# Editing an antibody Fv against a YCII-related domain-containing protein

Target, a YCII-related domain-containing protein: MARFVVELVFGDNVDDRLAARPAHRDYLATLVDQGRLLVSGPYTDQSGAVLVYEVADEAELRELLAADPYTPAGVVAETRVHEWQTVMGSWLKD

Starting Fv, numbered sequentially along each chain: VH: QVQLVQSGAEVKKPGASVKVSCKASGYTSTRDEIHWVRQAPGQGLEWMGYIKPSRGSTKYNEKFKGKATMTSDTSASTAYMELSSLRSDDTAVYYCARKPSYSLEKYYWGQGTTVTVSS VL: DIVMTQSPSTLSASVGDRVTITCKASQSNLDDFAWYQQKPGKAPKLLISDVINLASGVPSRFSGSGSGTEFTLTISSLQPDDFATYFCQQGYENQWTFGQGTKLEIK

A model of the two together, with the target as the first chain:
């Protein structure tokens, strides 16, 4: 299993994003239930979002990103992906 | 799909307690929440807190800590809200409302339970 | 805590009018913003979720908009059934905060 930090940069069309957001959030909730999304949330100024995935590899990650309702809605201007190693944090439980 | 049916109106004396029920018909998931909202006569809506029935976890509006106790019985698909040490200013309509796990699911309110506190 | 302030508190209007109700949040937070309609003796009815999304069965004359700390409910052509009290609501971190309400009355 590999972990990826993903940053979404939202485009200029806020109304399109708000219209797609219920489906996007429901999709992310299914990924949380499957253990494939560890944490997610938008920046407080709503300019973008951070998501942390745990998946088999980058190919699986790309499939999950393509399936996100935000993708066909065209509301993400840029997606940044980094494979990530978790070293420490208060959310990490034994 | 989900209906919320609340217990009937109650008339109580000051110092008594009351337990309002909210029965869900239909299924619930681990993240469904039952919120409690009160509305005093001629007043606006005031959020009291919620319970997640599947786990029994709660969050209270600070104003109602020690006054309200929210519980659930998952085998009966029923949430409860108990008010203790009733005063005349607890007279209100009390609503339960379901916040579904999924945003695309329908949102439901119970019909309300009138609690009247008078001597 | 987030405070939701609605304006106006009371609005008088005629059938066919365009009406606008405004809600201001005490801090910038766009999460789970909604509008409700309530008629006397009835439970609140969800009109709009996520700032702009009409709930199922709500007429298209209702619309929502807003960003930052200011949000607006608009009724483009008022109908007799629309005379009611309207509440904004924000659900930041699953804690609900309601505006004080706007009573929409027939002129």
């Amino acid at each position: 299993m590999a972990r990826f930090v993903v940053e979404l940069v939202f485009g200029d069309n806020v109304d399109d994003r708000l219209a797609a957001r219920p489906a996007h959030r429901d999709y992310l909730a299914t990924l949380v239930d499957q253990g494939r999304l560890l944490v997610s949330g938008p920046y407080t100024d709503q300019s973008g979002a951070v998501l942390v995935y745990e998946v088999a590899d980058e190919a699986e990650l790309r499939e999950l990103l393509a399936a996100d309702p935000y993708t066909p809605a065209g509301v993400v201007a840029e997606t940044r992906v980094h494979e990530w190693q978790t070293v420490m944090g208060s959310w990490l439980k034994d | 799909q989900v209906q919320l049916v609340q217990s009937g109106a109650e008339v109580k004396k000051p110092g008594a307690s009351v337990k309002v029920s909210c029965k869900a018909s239909g299924y619930t998931s681990t993240r469904d929440e039952i919120h409690w909202v009160r509305q005093a006569p001629g007043q606006g809506l005031e959020w009291m807190g919620y319970i997640k029935p599947s786990r029994g976890s709660t969050k209270y509006n600070e104003k109602f800590k020690g006054k309200a106790t929210m519980t659930s019985d998952t085998s009966a698909s029923t949430a409860y809200m108990e008010l203790s040490s009733l005063r005349s200013d607890d007279t209100a309509v009390y609503y339960c409302a379901r916040k579904p796990s999924y945003s695309l699911e329908k949102y439901y309110w119970g019909q309300g339970t009138t609690v009247t506190v008078s001597s | 805590d987030i405070v939701m302030t609605q304006s106006p508190s009371t609005l008088s209007a005629s059938v066919g009018d365009r009406v606008t109700i405004t809600c201001k949040a005490s801090q910038s937070n766009l999460d789970d913003f909604a509008w409700y309609q309530q008629k006397p003796g009835k439970a609140p009815k969800l009109l709009i979720s996520d700032v702009i999304n009409l709930a199922s069965g709500v007429p298209s004359r209702f619309s929502g908009s807003g960003s930052g700390t200011e949000f607006t409910l608009t009724i483009s052509s008022l109908q007799p059934d629309d005379f009611a009290t309207y509440f904004c609501q924000q659900g930041y971190e699953n804690q609900w905060t309601f505006g004080q309400g706007t009573k929409l009355e027939i002129k």

All structures and binding effects here come from computation, not measurement.

## VL Asp31Leu and Asp32Tyr

Does pairing VL Asp31Leu with Asp32Tyr tend to improve or spoil binding? It is predicted to spoil it.

Both aspartates form salt bridges with target Arg25 in the starting design, our first baseline. The uncharged replacements cannot, which may explain why this candidate has no reliable pose. The baseline stays.

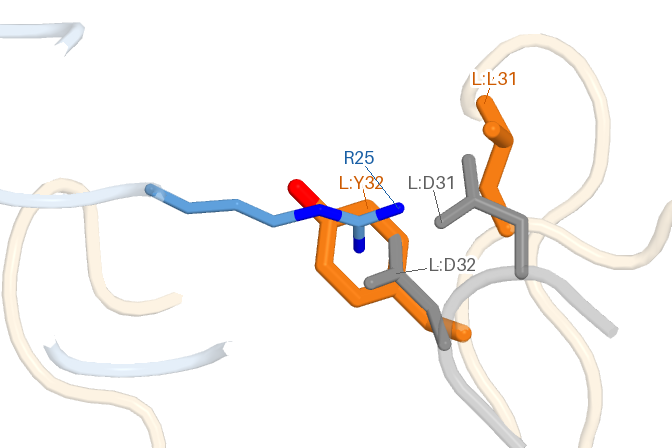
VL Asp31Leu and Asp32Tyr are laid onto the baseline pose near target Arg25, with old side chains gray, new ones orange and target residues blue. Here and below, any dashes link polar atoms that lie close in one sampled model; the description keeps to bonds found in a majority of the models.

## VH Arg31His and Glu33Gln

Do VH Arg31His and Glu33Gln improve or worsen binding? They worsen predicted binding and are dropped.

VH Arg31 forms a salt bridge with target Asp33, while VH Glu33 has no consistent partner. The new contacts are uncertain, but histidine, shorter and mostly neutral, probably replaces arginine poorly.

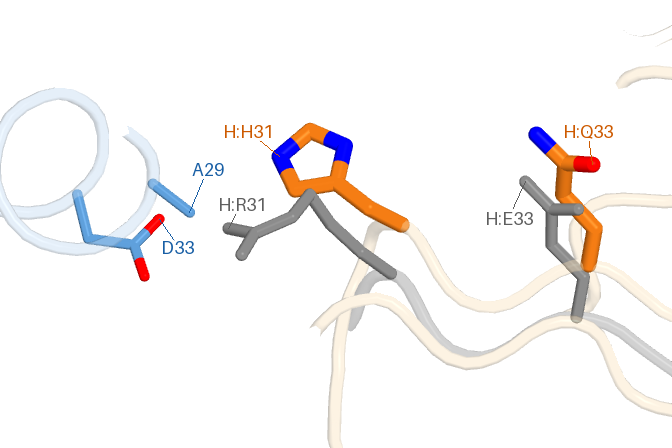
VH Arg31His and Glu33Gln appear with target Ala29 and Asp33.

## VH Arg31Lys, Tyr102Leu, Ser103Arg and Leu104Ile

With VH Arg31Lys, Tyr102Leu, Ser103Arg and Leu104Ile, would the Fv lose grip? Yes, its modelled grip loosens, so the baseline stands.

Originally, VH Arg31 and Tyr102 bond to target Asp33, while VH Ser103 and Leu104 rest against target Pro22 and hydrogen-bond to its Asp26. Arginine may crowd the serine's space, but four edits and an unsettled pose leave the cause open.

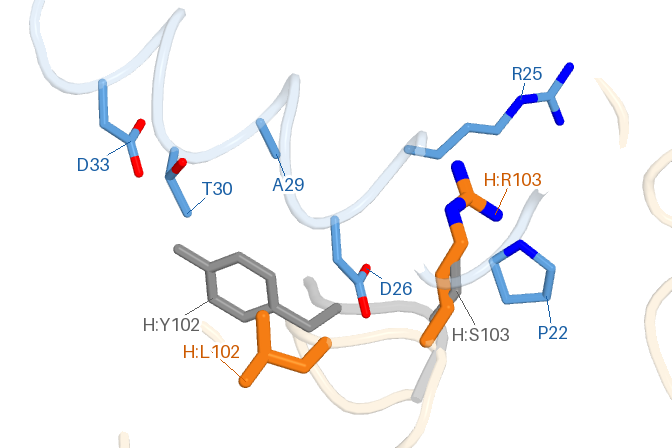
VH Ser103Arg and Tyr102Leu appear with target Pro22, Asp26 and Asp33.

## VH Tyr102Asp and VL Asp50Met

Could VH Tyr102Asp with VL Asp50Met boost binding? No, predicted binding falls, and neither is kept.

VH Tyr102 lies against target Asp26, Ala29 and Thr30, and VL Asp50 pairs with target Arg21. The candidate cannot be placed reliably, perhaps because it removes that salt bridge and brings negative charge to an acidic patch.

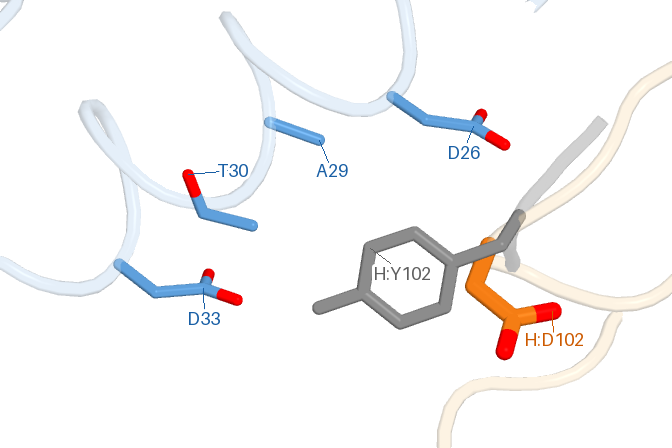
VH Tyr102Asp is laid onto the baseline pose beside target Asp26, Ala29, Thr30 and Asp33.

## VH Tyr102Ser and Ser103Arg

Do VH Tyr102Ser and Ser103Arg reduce affinity? Yes, computed affinity decreases, and both are discarded.

Serine probably cannot match the tyrosine's packing or reach target Asp33, while arginine may disturb the close approach to target Asp26. No dependable pose emerges to check either idea.

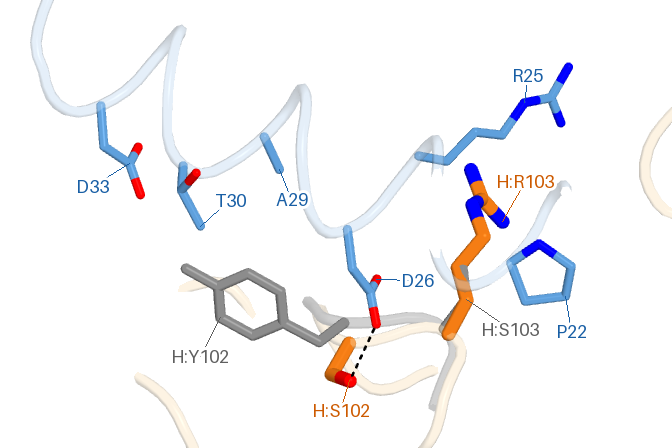
VH Tyr102Ser and Ser103Arg are shown with target Pro22, Asp26 and Asp33.

## VH Arg31Ile and Leu104Asn, VL Val51Leu and Asn53Met

Do VH Arg31Ile and Leu104Asn, with VL Val51Leu and Asn53Met, tend to help or spoil binding? They are expected to spoil it, so the baseline remains.

The VH edits remove the charge facing target Asp33 and a nonpolar side chain against target Pro22 and Ala23. The VL edits replace residues that touch target Leu18 and hydrogen-bond to its backbone. With the new arrangement unresolved, any could contribute.

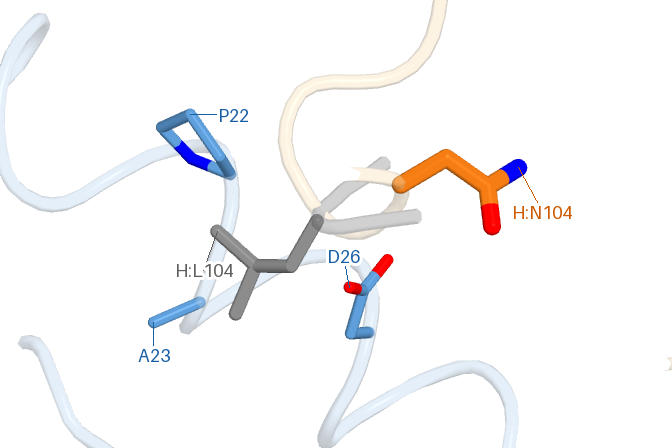
VH Leu104Asn is laid onto the baseline pose near target Pro22, Ala23 and Asp26.

## VH Tyr102His and VL Leu30Asp

Is binding better or worse with VH Tyr102His and VL Leu30Asp? The prediction is worse, and both are set aside.

Histidine may fall short of the tyrosine's hydrogen bond to target Asp33. VL Leu30 bonds to target Arg21 through its backbone, which aspartate could also do, but the candidate's placement is too uncertain to tell.

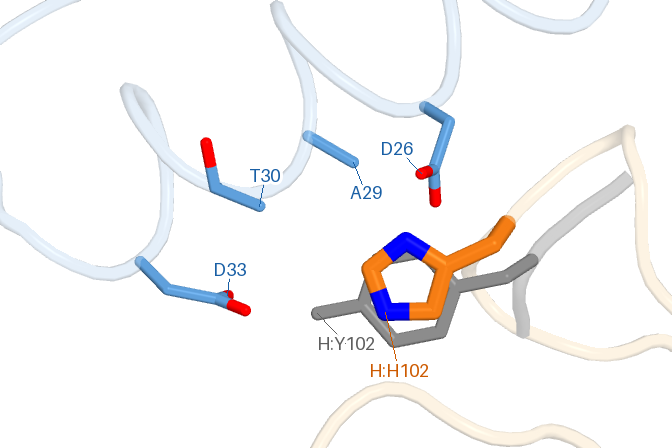
VH Tyr102His appears with target Asp26, Ala29, Thr30 and Asp33.

## VH Ser103Lys, VL Asp31Glu, Val51Phe and Ile52His

Would a candidate carrying VH Ser103Lys and VL Asp31Glu, Val51Phe and Ile52His lose grip? Yes, its predicted grip loosens, leaving the baseline unchanged.

VL Val51 and Ile52 nestle against target Leu18, where rings may fit badly. Lysine replaces the serine bonded to target Asp26, while glutamate preserves the charge facing target Arg25. No trustworthy pose separates these effects.

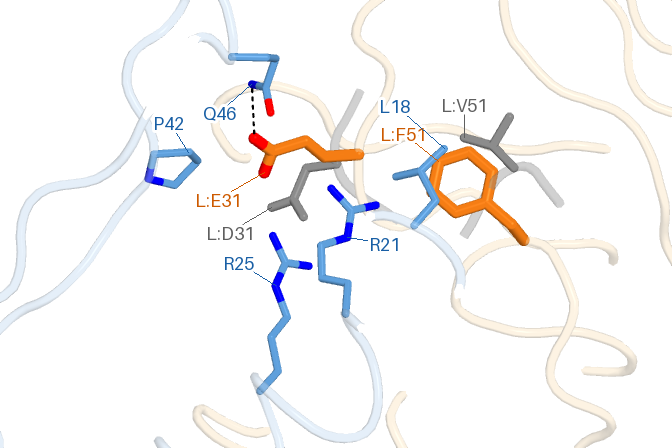
VL Asp31Glu and Val51Phe appear with target Leu18, Arg21 and Arg25.

## VH Ser103Glu and VL Asn53Tyr

Could VH Ser103Glu and VL Asn53Tyr strengthen binding? No, they are predicted to weaken it and are dropped.

The serine hydrogen-bonds to target Asp26, which could repel glutamate. The asparagine bonds to the backbone of target Leu18, a geometry tyrosine may be too long to reproduce. The new contacts remain unclear.

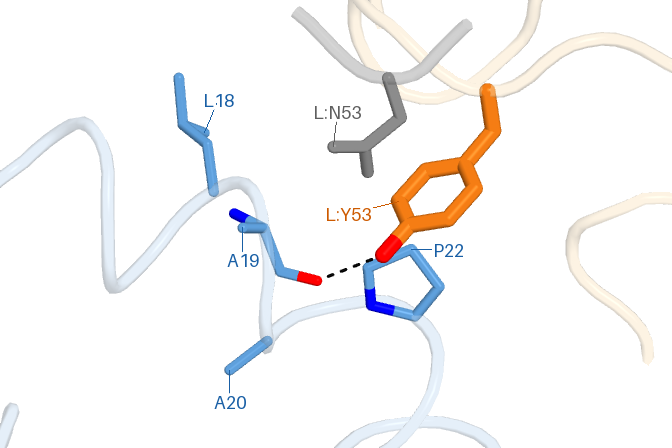
VL Asn53Tyr is shown with target Leu18, Ala19, Ala20 and Pro22.

## VH Thr30Ser and VL Leu30Asn

Do VH Thr30Ser and VL Leu30Asn reduce affinity? No, predicted affinity increases, and this candidate becomes the baseline.

VH Ser30 grazes target Asp33, where threonine made no lasting contact. VL Asn30 keeps the backbone bond to target Arg21, and its amide may suit these polar surroundings better than leucine.

VH Tyr102 also shifts, exchanging target Thr30 and Asp33 for target Pro22, Arg25 and a backbone bond to Asp26, while VH Ser103 leaves target Pro22. Neither edit can take sole credit.

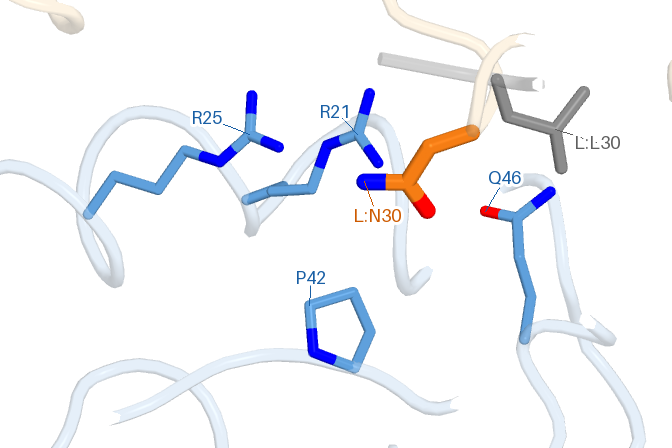
VL Leu30Asn appears with target Arg21, Arg25, Pro42 and Gln46.

## VL Asp31Glu, Asp32Glu, Gly91Ser and Gln95Glu

Do VL Asp31Glu, Asp32Glu, Gly91Ser and Gln95Glu tend to improve or spoil binding? They improve modelled binding, and all four join the baseline.

Before these edits, VL Asp31 hydrogen-bonds to target Gln46 and, through its backbone, to target Arg21. Glutamate keeps the backbone bond and trades Gln46 for packing against target Leu18, plausibly helped by its extra methylene. VL position 32 goes from bridging target Arg21 and Arg25 to Arg25 alone.

VL positions 91 and 95 have no steady target partner before or after. VH Ser103 and Leu104 gain packing around target Pro22, while VH Tyr102 loses its recently acquired contacts. These exchanges reveal no single cause.

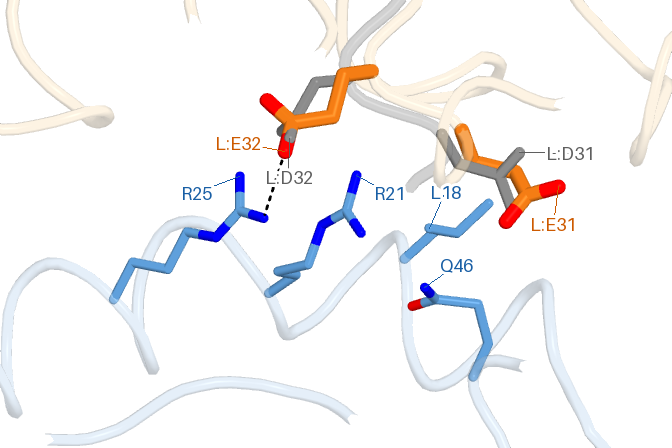
VL Asp31Glu and Asp32Glu appear with target Leu18, Arg21, Arg25 and Gln46.

## VL Ile52Pro and Asn53Asp

Do VL Ile52Pro and Asn53Asp improve or worsen binding? They make predicted binding far worse, so the baseline holds.

The isoleucine covers target Asp15, Leu18 and Ala19, and the asparagine bonds to that leucine's backbone. No convincing pose survives. Proline may distort the loop, and aspartate lacks the amide's hydrogen-bond donor.

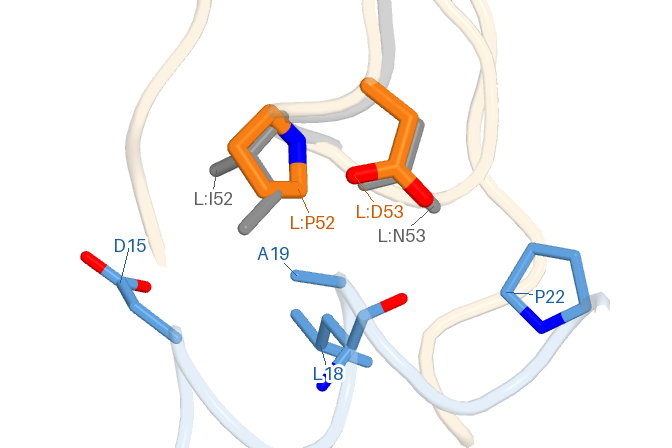
VL Ile52Pro and Asn53Asp are laid onto the baseline pose near target Asp15, Leu18 and Ala19.

## VL Glu31Phe and Glu32Asp

Would VL Glu31Phe with Glu32Asp cost the Fv some grip? Yes, its computed grip loosens, and both glutamates stay.

VL Phe31 retains the contacts with target Leu18 and Arg21 and adds target Val14 and Gln46. VL Asp32 bridges target Arg21 as well as Arg25. However, VL Asn30 loses its packing against target Gln46, and VL Val51 leaves target Leu18. The ring may gain contacts at its neighbours' expense.

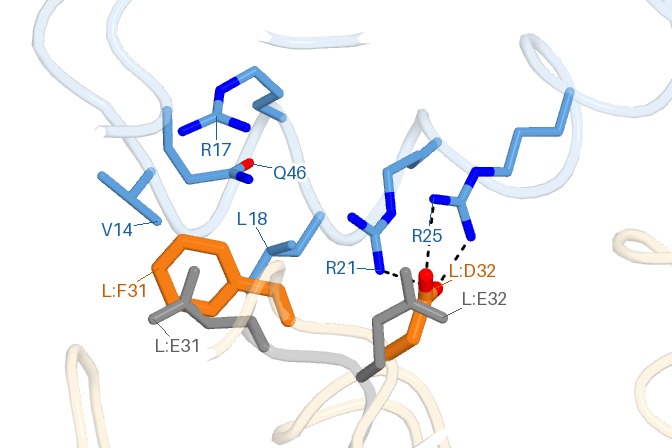
VL Glu31Phe and Glu32Asp appear with target Val14, Leu18, Arg21, Arg25 and Gln46.

## VH Ser101Asp and Tyr102Glu, VL Val51Leu and Ile52Phe

Could VH Ser101Asp and Tyr102Glu, with VL Val51Leu and Ile52Phe, boost binding? No, predicted binding drops sharply, and none is kept.

VH Ser101 skims target Asp26, while VH Tyr102 contacts target Asp26, Ala29 and Asp33. Two added acids probably meet repulsion there, and the larger VL side chains may crowd target Leu18. Without a credible pose, both explanations are tentative.

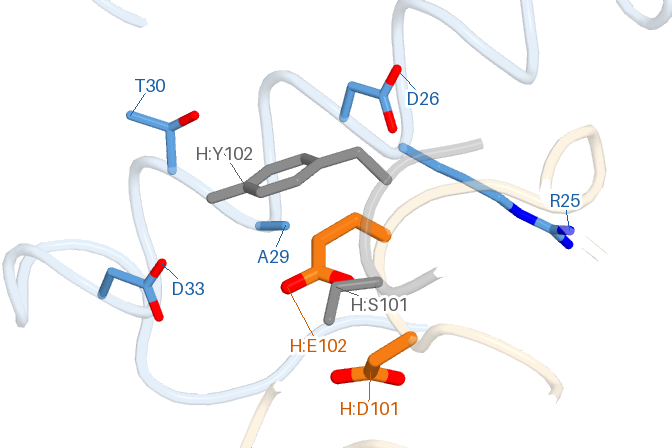
VH Ser101Asp and Tyr102Glu appear with target Asp26, Ala29 and Asp33.

## VH Glu105Asp and Tyr107Val

Do VH Glu105Asp and Tyr107Val reduce affinity? No, modelled affinity increases, and both are carried forward.

Neither original residue contacts the target consistently. VH Asp105 now rests against target Pro22, while VH Val107 still has no steady contact. VH Tyr102 and Ser103 move from target Asp26 to Arg25, and VH Lys106 forms a salt bridge with target Asp26. The benefit may therefore come from rearranging the loop.

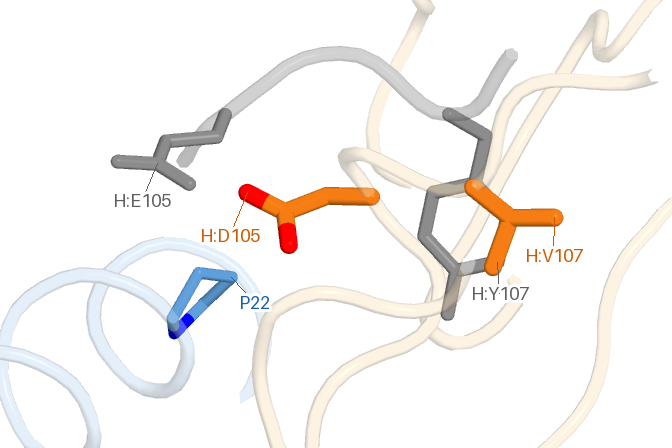
VH Glu105Asp and Tyr107Val appear with target Pro22, with the old binder laid onto the new pose.

## What this target wants from a binder

The best design carries VH Thr30Ser, Glu105Asp and Tyr107Val, with VL Leu30Asn, Asp31Glu, Asp32Glu, Gly91Ser and Gln95Glu. It is predicted to bind far better than the start, with moderate confidence in its interface.

Its sequence: VH: QVQLVQSGAEVKKPGASVKVSCKASGYTSSRDEIHWVRQAPGQGLEWMGYIKPSRGSTKYNEKFKGKATMTSDTSASTAYMELSSLRSDDTAVYYCARKPSYSLDKVYWGQGTTVTVSS VL: DIVMTQSPSTLSASVGDRVTITCKASQSNNEEFAWYQQKPGKAPKLLISDVINLASGVPSRFSGSGSGTEFTLTISSLQPDDFATYFCQQSYENEWTFGQGTKLEIK

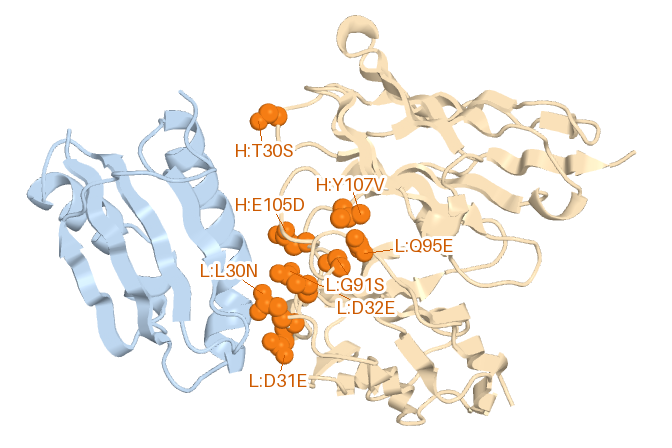
The final complex shows the target in pale blue, the binder in pale orange and side chains that differ from the start as orange spheres.

In VL, the predictions favor acids facing the target's arginines: in the final model, VL Glu32 bridges target Arg21 and Arg25, and VL Asp50 bridges target Arg21. Target Leu18 suits the compact, branched VL Val51 and Ile52, supported by packing from VL Glu31 and a hydrogen bond from VL Asn53. The polar VL Asn30 engages target Gln46.

In VH, they favor bases facing the target's aspartates, with VH Arg31 at target Asp33 and VH Lys106 at target Asp26. Around target Pro22 and Arg25, they favor the aromatic VH Tyr102, small polar Ser103 and short Asp105.

They disfavor candidates that strip these charges, add acids at VH 101–103, enlarge VH Ser103, or put bulk or proline into VL 51–53. Because every candidate combines edits, each preference for a single position remains an inference.